The surface this binder covers on its target, a SET domain-containing protein-lysine N-methyltransferase from Hyphomicrobiales, is built mostly from helices and loops. It includes a hydrophobic patch bordered by charged side chains and an aromatic cluster near the C-terminus. The binder is a helical miniprotein of 93 residues. All structures and effects here come from a computational model: they are plausible, but none has been checked by experiment.

Target sequence: MLLVDTYLDKSRIQGMGVFAKHAISKGALVWRLDERFDRLIEVGVYESMAGPVKNYLDRYCYPRRSDPRFIVFEADDARYMNHAEEPNFGFLSENEAVALRDIAAGEELTCDYNIFFEDGFEFLGDR

Starting binder: GYDPDKMSDENVKAVMRLLERAIKSPALARIYLRLAIRVLYAKAKKITKSLKRRLIEAAEEVREKLDLDEEEEELVDEYFEIVDSAEEVEDDQ

Predicted structure:
Amino acid sequence: MLLVDTYLDKSRIQGMGVFAKHAISKGALVWRLDERFDRLIEVGVYESMAGPVKNYLDRYCYPRRSDPRFIVFEADDARYMNHAEEPNFGFLSENEAVALRDIAAGEELTCDYNIFFEDGFEFLGDR
Amino acid sequence: GYDPDKMSDENVKAVMRLLERAIKSPALARIYLRLAIRVLYAKAKKITKSLKRRLIEAAEEVREKLDLDEEEEELVDEYFEIVDSAEEVEDDQ
Repeated sequence: MLLVDTYLDKSRIQGMGVFAKHAISKGALVWRLDERFDRLIEVGVYESMAGPVKNYLDRYCYPRRSDPRFIVFEADDARYMNHAEEPNFGFLSENEAVALRDIAAGEELTCDYNIFFEDGFEFLGDR
Repeated sequence: GYDPDKMSDENVKAVMRLLERAIKSPALARIYLRLAIRVLYAKAKKITKSLKRRLIEAAEEVREKLDLDEEEEELVDEYFEIVDSAEEVEDDQ
């Protein structure tokens, strides 16, 4: 779940995007997987689903990098976050992200989708 | 030099890995296809001729290897539309 105030708006990247409501300082913790609200959904459960609910999961879920038995559904607006090659969110681990730089109010928040690949992404915490 | 609108080799690799995962895990094919499309939307404004060919071939392999349903075929069609609409640039600088 996002740990900073955000709003949704039309993205210049794609579809809807997540935007900073207030300025965010470099190094601030900005996102954490929250087991109280965010869901790890078993692939078998997902496969058994049909109709609009499954279509919604198709759009917003991503595979759990550390455990391929699960897909991740983020319960808040974080699920709308777009990819950028030079993102402003950096992952400390699969479960936590920080601001890579100072982020202005009204700036779109972005992350690197290479996070899904164990061999294609190095977490900041593993450096 | 650097062109922020030009699709990088890293983003092409990310797309190709997502399509490879769709082939290996057909149950999650829709999720992987949608993620690939989101990466393409982020950066597929200018694509080199060689990278464009690699992106096209990867999606053709998905269509060959999987028995796609109608919704999955629509996702592959959207993928091709994005790749085809990108400005093709020279591989050599």

At the start, binder L28 and I31 cover the patch around target Y46 and I71. The binder's first helix passes target F117, and its second runs from target D58 toward Y113 and H83. Substitutions always refer to the binder, and each candidate is built on, and compared with, the best design so far.

## Candidate 1

Together, L18→K, L28→F and R30→S give a far poorer predicted binder. The original residues supply, respectively, contact with target F117, packing in the hydrophobic patch and a salt bridge to target D58. The candidate has no reliable modelled placement, so the loss cannot be traced to any one site.

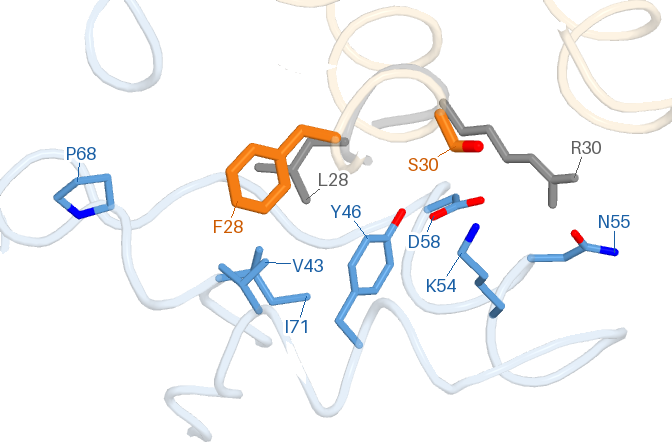
L28→F and R30→S near target V43, Y46, D58 and I71, with old side chains gray, new ones orange and target residues blue. Only one of the repeated predictions is pictured each time, with dashes for its possible hydrogen bonds; a bond that most other predictions lack is treated as absent in the text.

## Candidate 2

L28→E, R34→Q and K43→R are predicted to destabilize the complex greatly. The new contacts are uncertain, but binder L28 normally lies against target V43, Y46 and I71. Burying a carboxylate among such neighbours is costly, which may explain part of the loss.

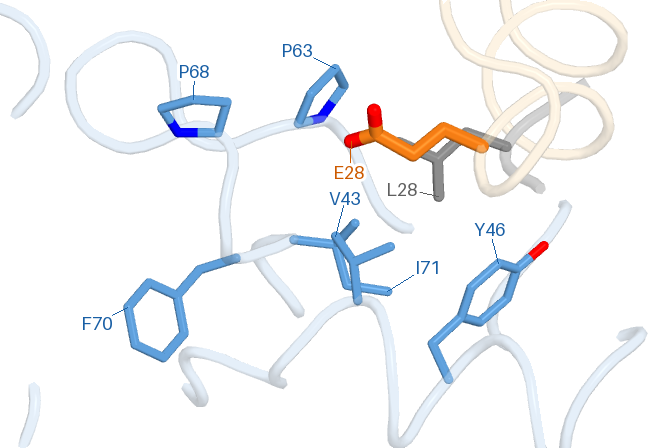
L28→E beside target V43, Y46, P63 and I71.

## Candidate 3

With L18→E and R21→Y, the design is a poorer predicted binder. Both original side chains reach from the first helix to target F117. The model cannot place this variant with confidence, though glutamate seems a worse partner than leucine for an aromatic ring.

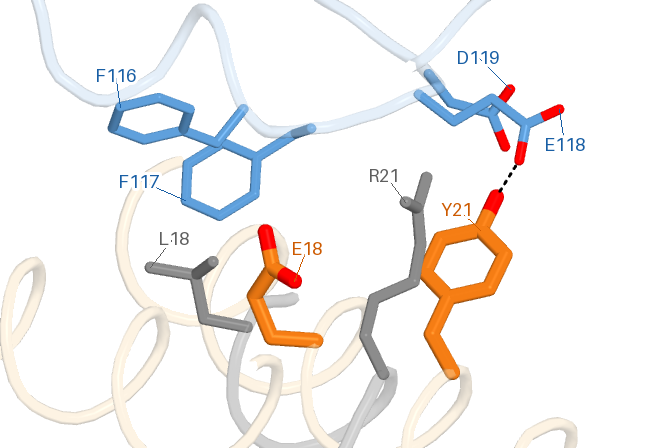
L18→E and R21→Y near target F116, F117, E118 and D119.

## Candidate 4

Pairing L28→F with R38→W yields a much poorer predicted binder. Binder R38, in the second helix, hydrogen-bonds to target Y113 and the backbone of M81, an arrangement tryptophan is unlikely to reproduce. Phenylalanine may also crowd the hydrophobic patch, but no dependable structure supports either explanation.

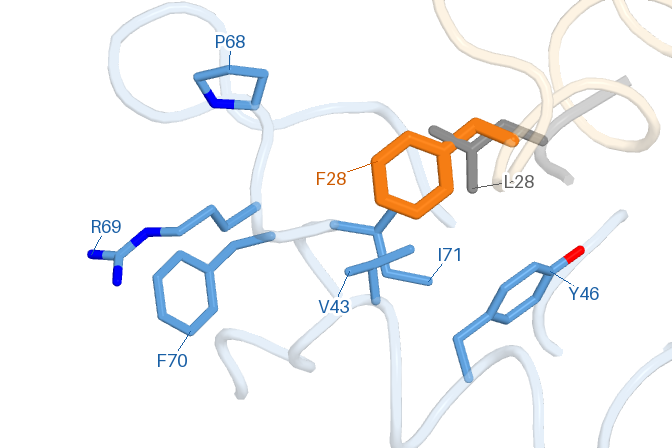
L28→F among target V43, Y46, P68 and I71.

## Candidate 5

S8→A, L18→R and E71→F are predicted to destabilize the complex. Alanine lacks the hydroxyl available to binder S8 for bonding to target E85, and arginine brings charge to the position facing target F117. These costs may outweigh removing the acidic binder E71 from beside target D58, although the new geometry is unresolved.

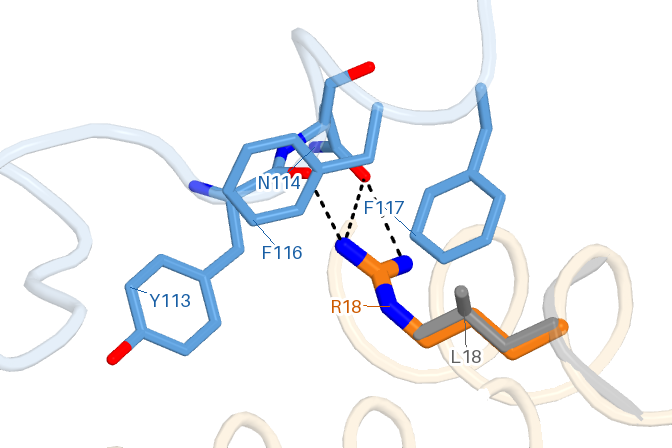
L18→R near target Y113, N114, F116 and F117.

## Candidate 6

L18→F alone makes a better predicted binder. Where leucine meets only target F117, phenylalanine reaches Y113 and F116 as well, so the larger nonpolar ring probably fills the aromatic cluster more completely. Binder R38 also gains a hydrogen bond to the target Y80 backbone, while binder K43 leaves target E85. The substitution is carried forward.

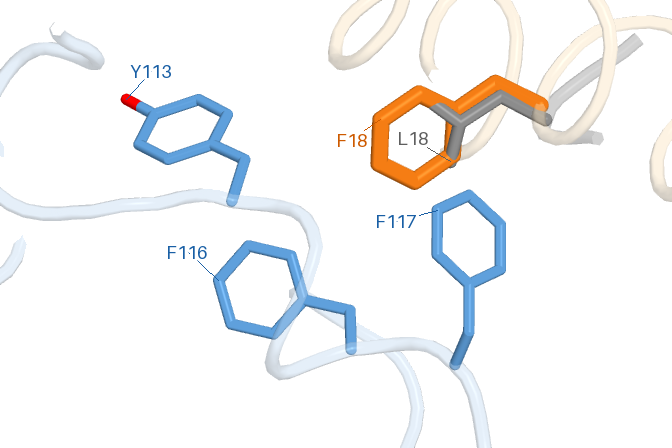
L18→F beside target Y113, F116 and F117.

## Candidate 7

The combination of N11→D, F18→L and I31→F is a far poorer predicted binder. It gives up the ring just gained, alters the residue bonded to target H83, and enlarges a side chain fitted against target Y46, C61 and I71. Its binding mode is uncertain, and only the reversal is independently shown to be unfavorable.

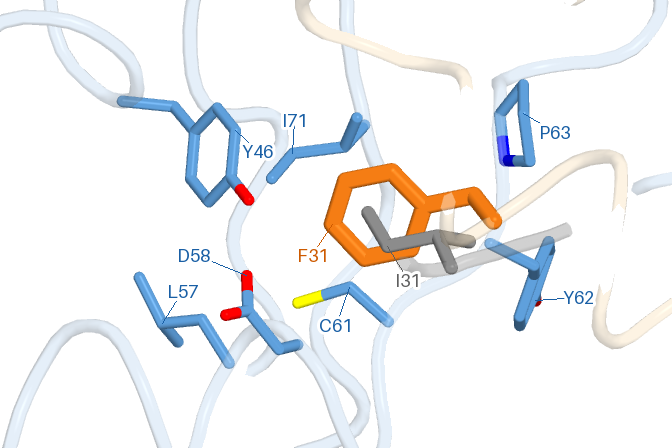
I31→F among target Y46, C61, P63 and I71.

## Candidate 8

E10→K and A14→I are predicted to stabilize the complex. In the first helix, lysine rests against target E85, replacing a glutamate that probably repels it. Isoleucine settles onto target N114 and F117, which alanine only grazes. Either change could account for the gain, and both are kept.

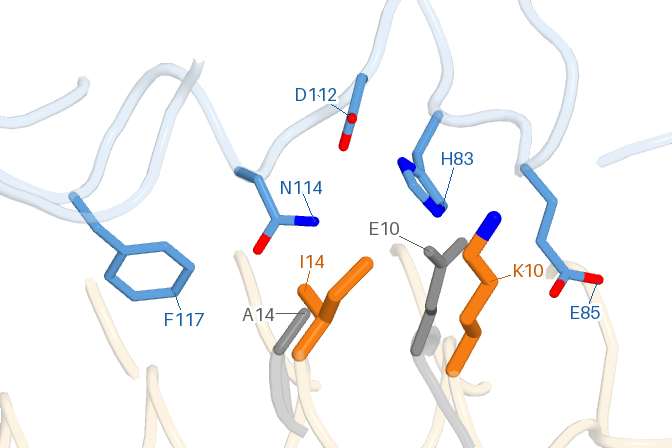
E10→K and A14→I near target H83, E85, N114 and F117.

## Candidate 9

Introducing I31→Q and A42→I produces a much poorer predicted binder. Glutamine hydrogen-bonds to target Y46 and touches P63, but loses isoleucine's packing against Y46, C61 and I71. Binder I42 gains contact with target I13, N82 and H83. A reasonable inference is that these new interactions cannot repay the loss of hydrophobic burial at position 31.

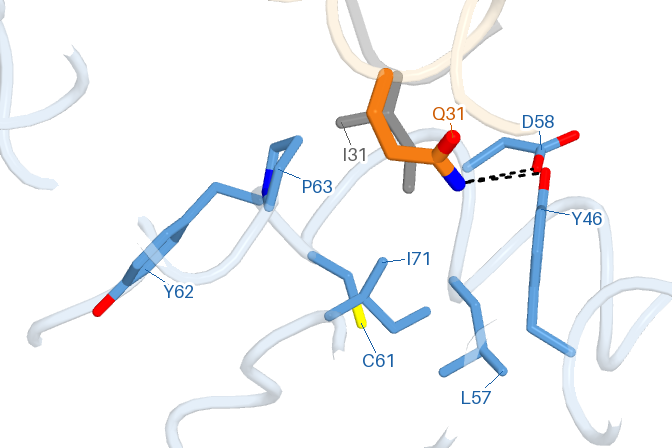
I31→Q among target Y46, C61, P63 and I71.

## Candidate 10

S25→R, R34→E and A42→N together give a better predicted binder. From a loop, binder R25 makes a new hydrogen bond to the target P68 backbone. Binder E34 still lies against target D58 and R59, but no longer sets a positive charge beside R59, which probably helps. Binder N42 scarcely reaches the target. Elsewhere, binder K24 gains a salt bridge to target E118, and binder R38 a hydrogen bond to the target R79 backbone. All three substitutions are carried forward.

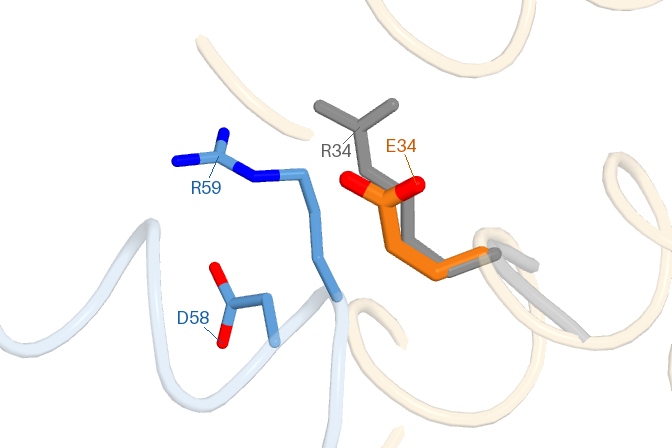
R34→E beside target D58 and R59.

## Candidate 11

I31→D with R38→W is predicted to destabilize the complex severely. No trustworthy arrangement emerges, but both changes are chemically suspect. Aspartate would put charge into the hydrophobic patch, and tryptophan could hardly replace arginine's hydrogen bonds to target Y113 and the backbone of R79, Y80 and M81.

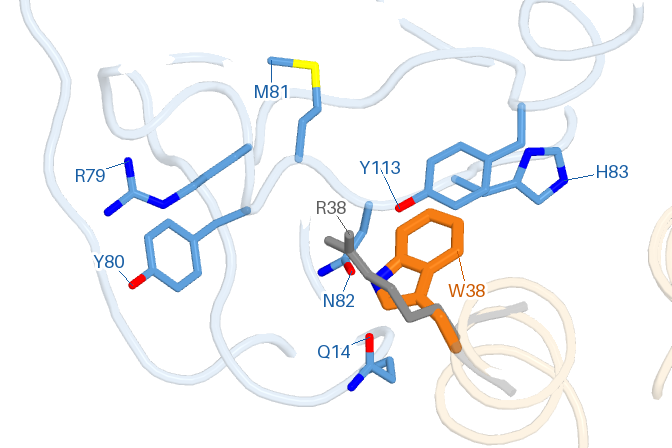
R38→W, laid onto the earlier design's pose, near target R79, Y80, M81 and Y113.

## Candidate 12

The candidate carrying R17→V and Y32→W is a far poorer predicted binder. Valine keeps contact with target F117 but loses the hydrogen bond to N114 and the salt bridge to D119. Tryptophan sits on target P63, as tyrosine does, while binder I14 loses contact with target H83 and F117. Lost polar bonds or a shift forced by the larger ring could be responsible.

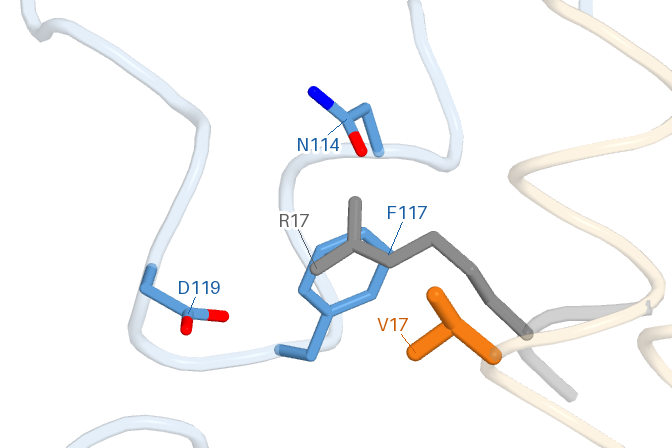
R17→V near target N114, F117 and D119.

## Candidate 13

K10→R and R30→W are predicted to destabilize the complex strongly. The first preserves the positive charge near target E85. The second removes a salt bridge to target D58 and brings a bulky ring to a charged edge, making it the likelier cause, though the variant's own contacts cannot be assigned.

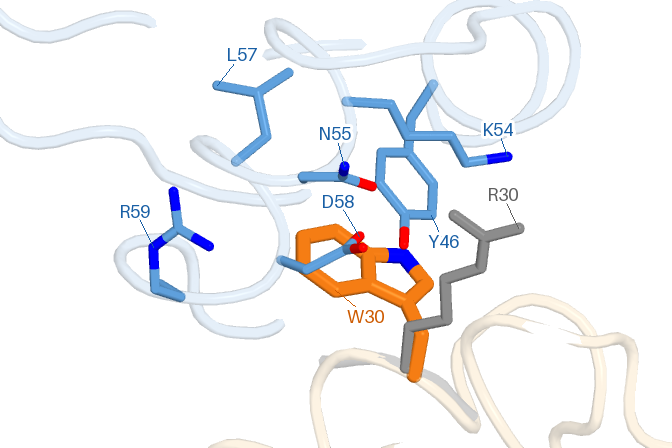
R30→W, laid onto the earlier design's pose, near target K54, N55 and D58.

## Candidate 14

E71→K leaves predicted binding about the same. From the binder's fourth helix, either side chain merely brushes target N55, which probably explains why even a charge reversal matters so little. The substitution is not kept.

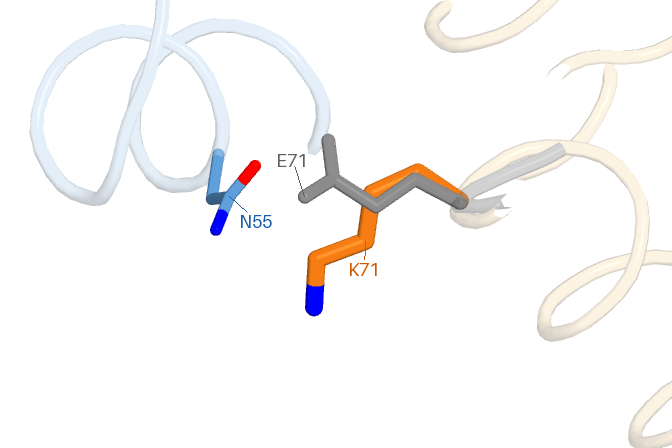
E71→K near target N55.

## Candidate 15

N42→A has no appreciable effect on predicted stability. Alanine rests on target I13, whereas asparagine only skims I13, Q14 and H83. This isolated reversal suggests that candidate 10 owes its gain to binder R25, E34 or both. The best design so far retains N42.

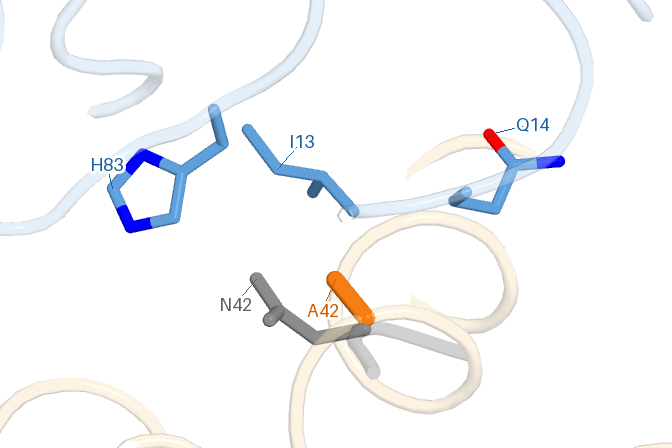
N42→A beside target I13, Q14 and H83.

## Candidate 16

F18→W, E34→K and K43→D make a much poorer predicted binder. Tryptophan trades contact with target Y113 for P63, and lysine restores a positive charge beside target R59. Aspartate loses binder K43's packing on target R12 and I13, along with the backbone hydrogen bond to I13. Each change could contribute.

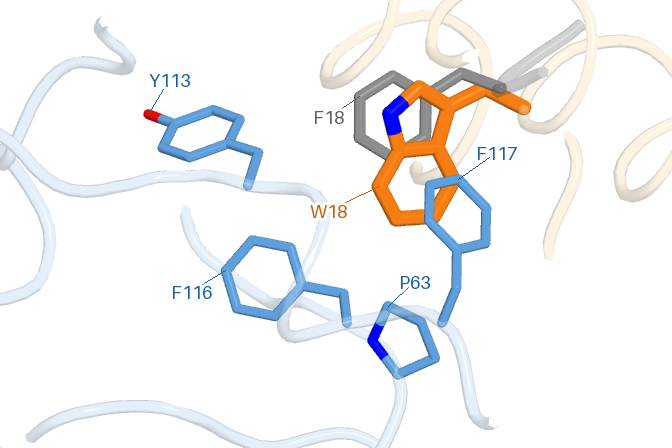
F18→W among target P63, Y113, F116 and F117.

## Candidate 17

With K10→S, R17→V and K43→W, predicted binding is essentially unchanged, and none is retained. Serine still touches target E85, valine again gives up the bonds to target N114 and D119, and tryptophan meets target R12, A84 and the H83 backbone. Because R17→V is tolerated here, Y32→W becomes the stronger suspect in candidate 12, unless the new contacts mask a real cost.

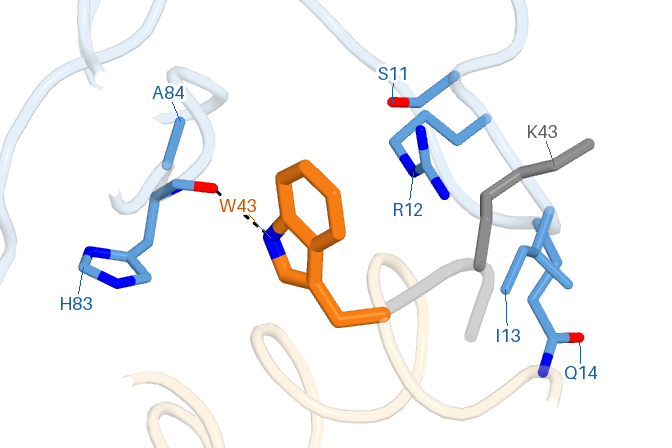
K43→W near target R12, I13, H83 and A84.

## Candidate 18

K10→A, R30→K and E34→L are predicted neither to stabilize nor to destabilize the complex appreciably, and are not kept. Alanine stays against target E85, and leucine against target D58 and R59. Binder K30 loses the salt bridge to target D58 and sits near the like-charged target K54. That bridge therefore appears dispensable in this combination.

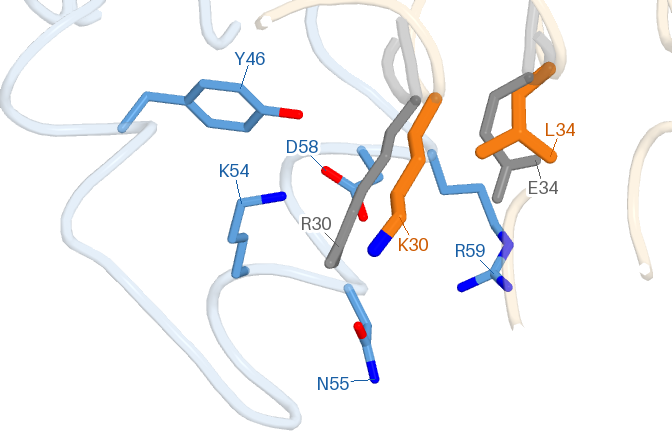
R30→K and E34→L near target K54, D58 and R59.

## The best design and what the target favors

Candidate 10 is the best design overall and a far better predicted binder than the start. It carries E10→K, A14→I, L18→F, S25→R, R34→E and A42→N.

Final binder: GYDPDKMSDKNVKIVMRFLERAIKRPALARIYLELAIRVLYNKAKKITKSLKRRLIEAAEEVREKLDLDEEEEELVDEYFEIVDSAEEVEDDQ

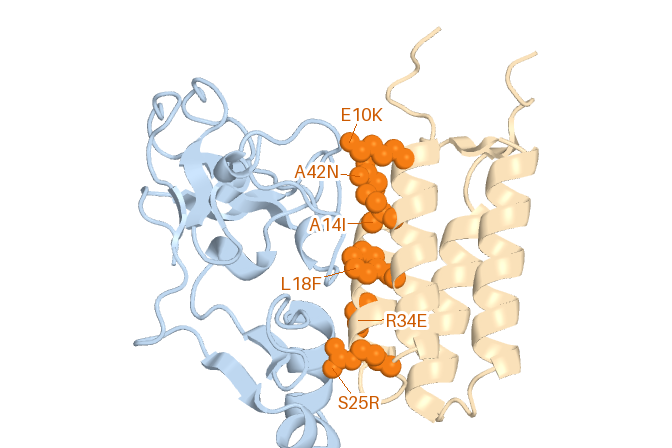
The whole final complex, with the target pale blue, the binder pale orange and side chains that differ from the start as orange spheres.

The predictions favor a binder that covers both nonpolar areas with well-sized side chains. The clearest evidence is for phenylalanine at position 18, against target Y113, F116 and F117, with binder I14 a plausible support. Binder L28 and I31 suit the patch around target Y46 and I71. Between these areas, binder R38 supplies hydrogen bonds to the target backbone, and at the rim binder R25 may add another.

Around the edges, avoiding repulsion seems to matter more than pairing charges. The predictions favor a non-acidic residue at binder position 10, near target E85, and a non-basic one at position 34, near target R59. Binder position 42 accepts alanine or asparagine, and 71 accepts either charge. On the weaker evidence of combined substitutions, the changes to avoid in the binder are charged or polar side chains at 18, 28 and 31, and larger aromatic rings at 28, 30, 31, 32 and 38.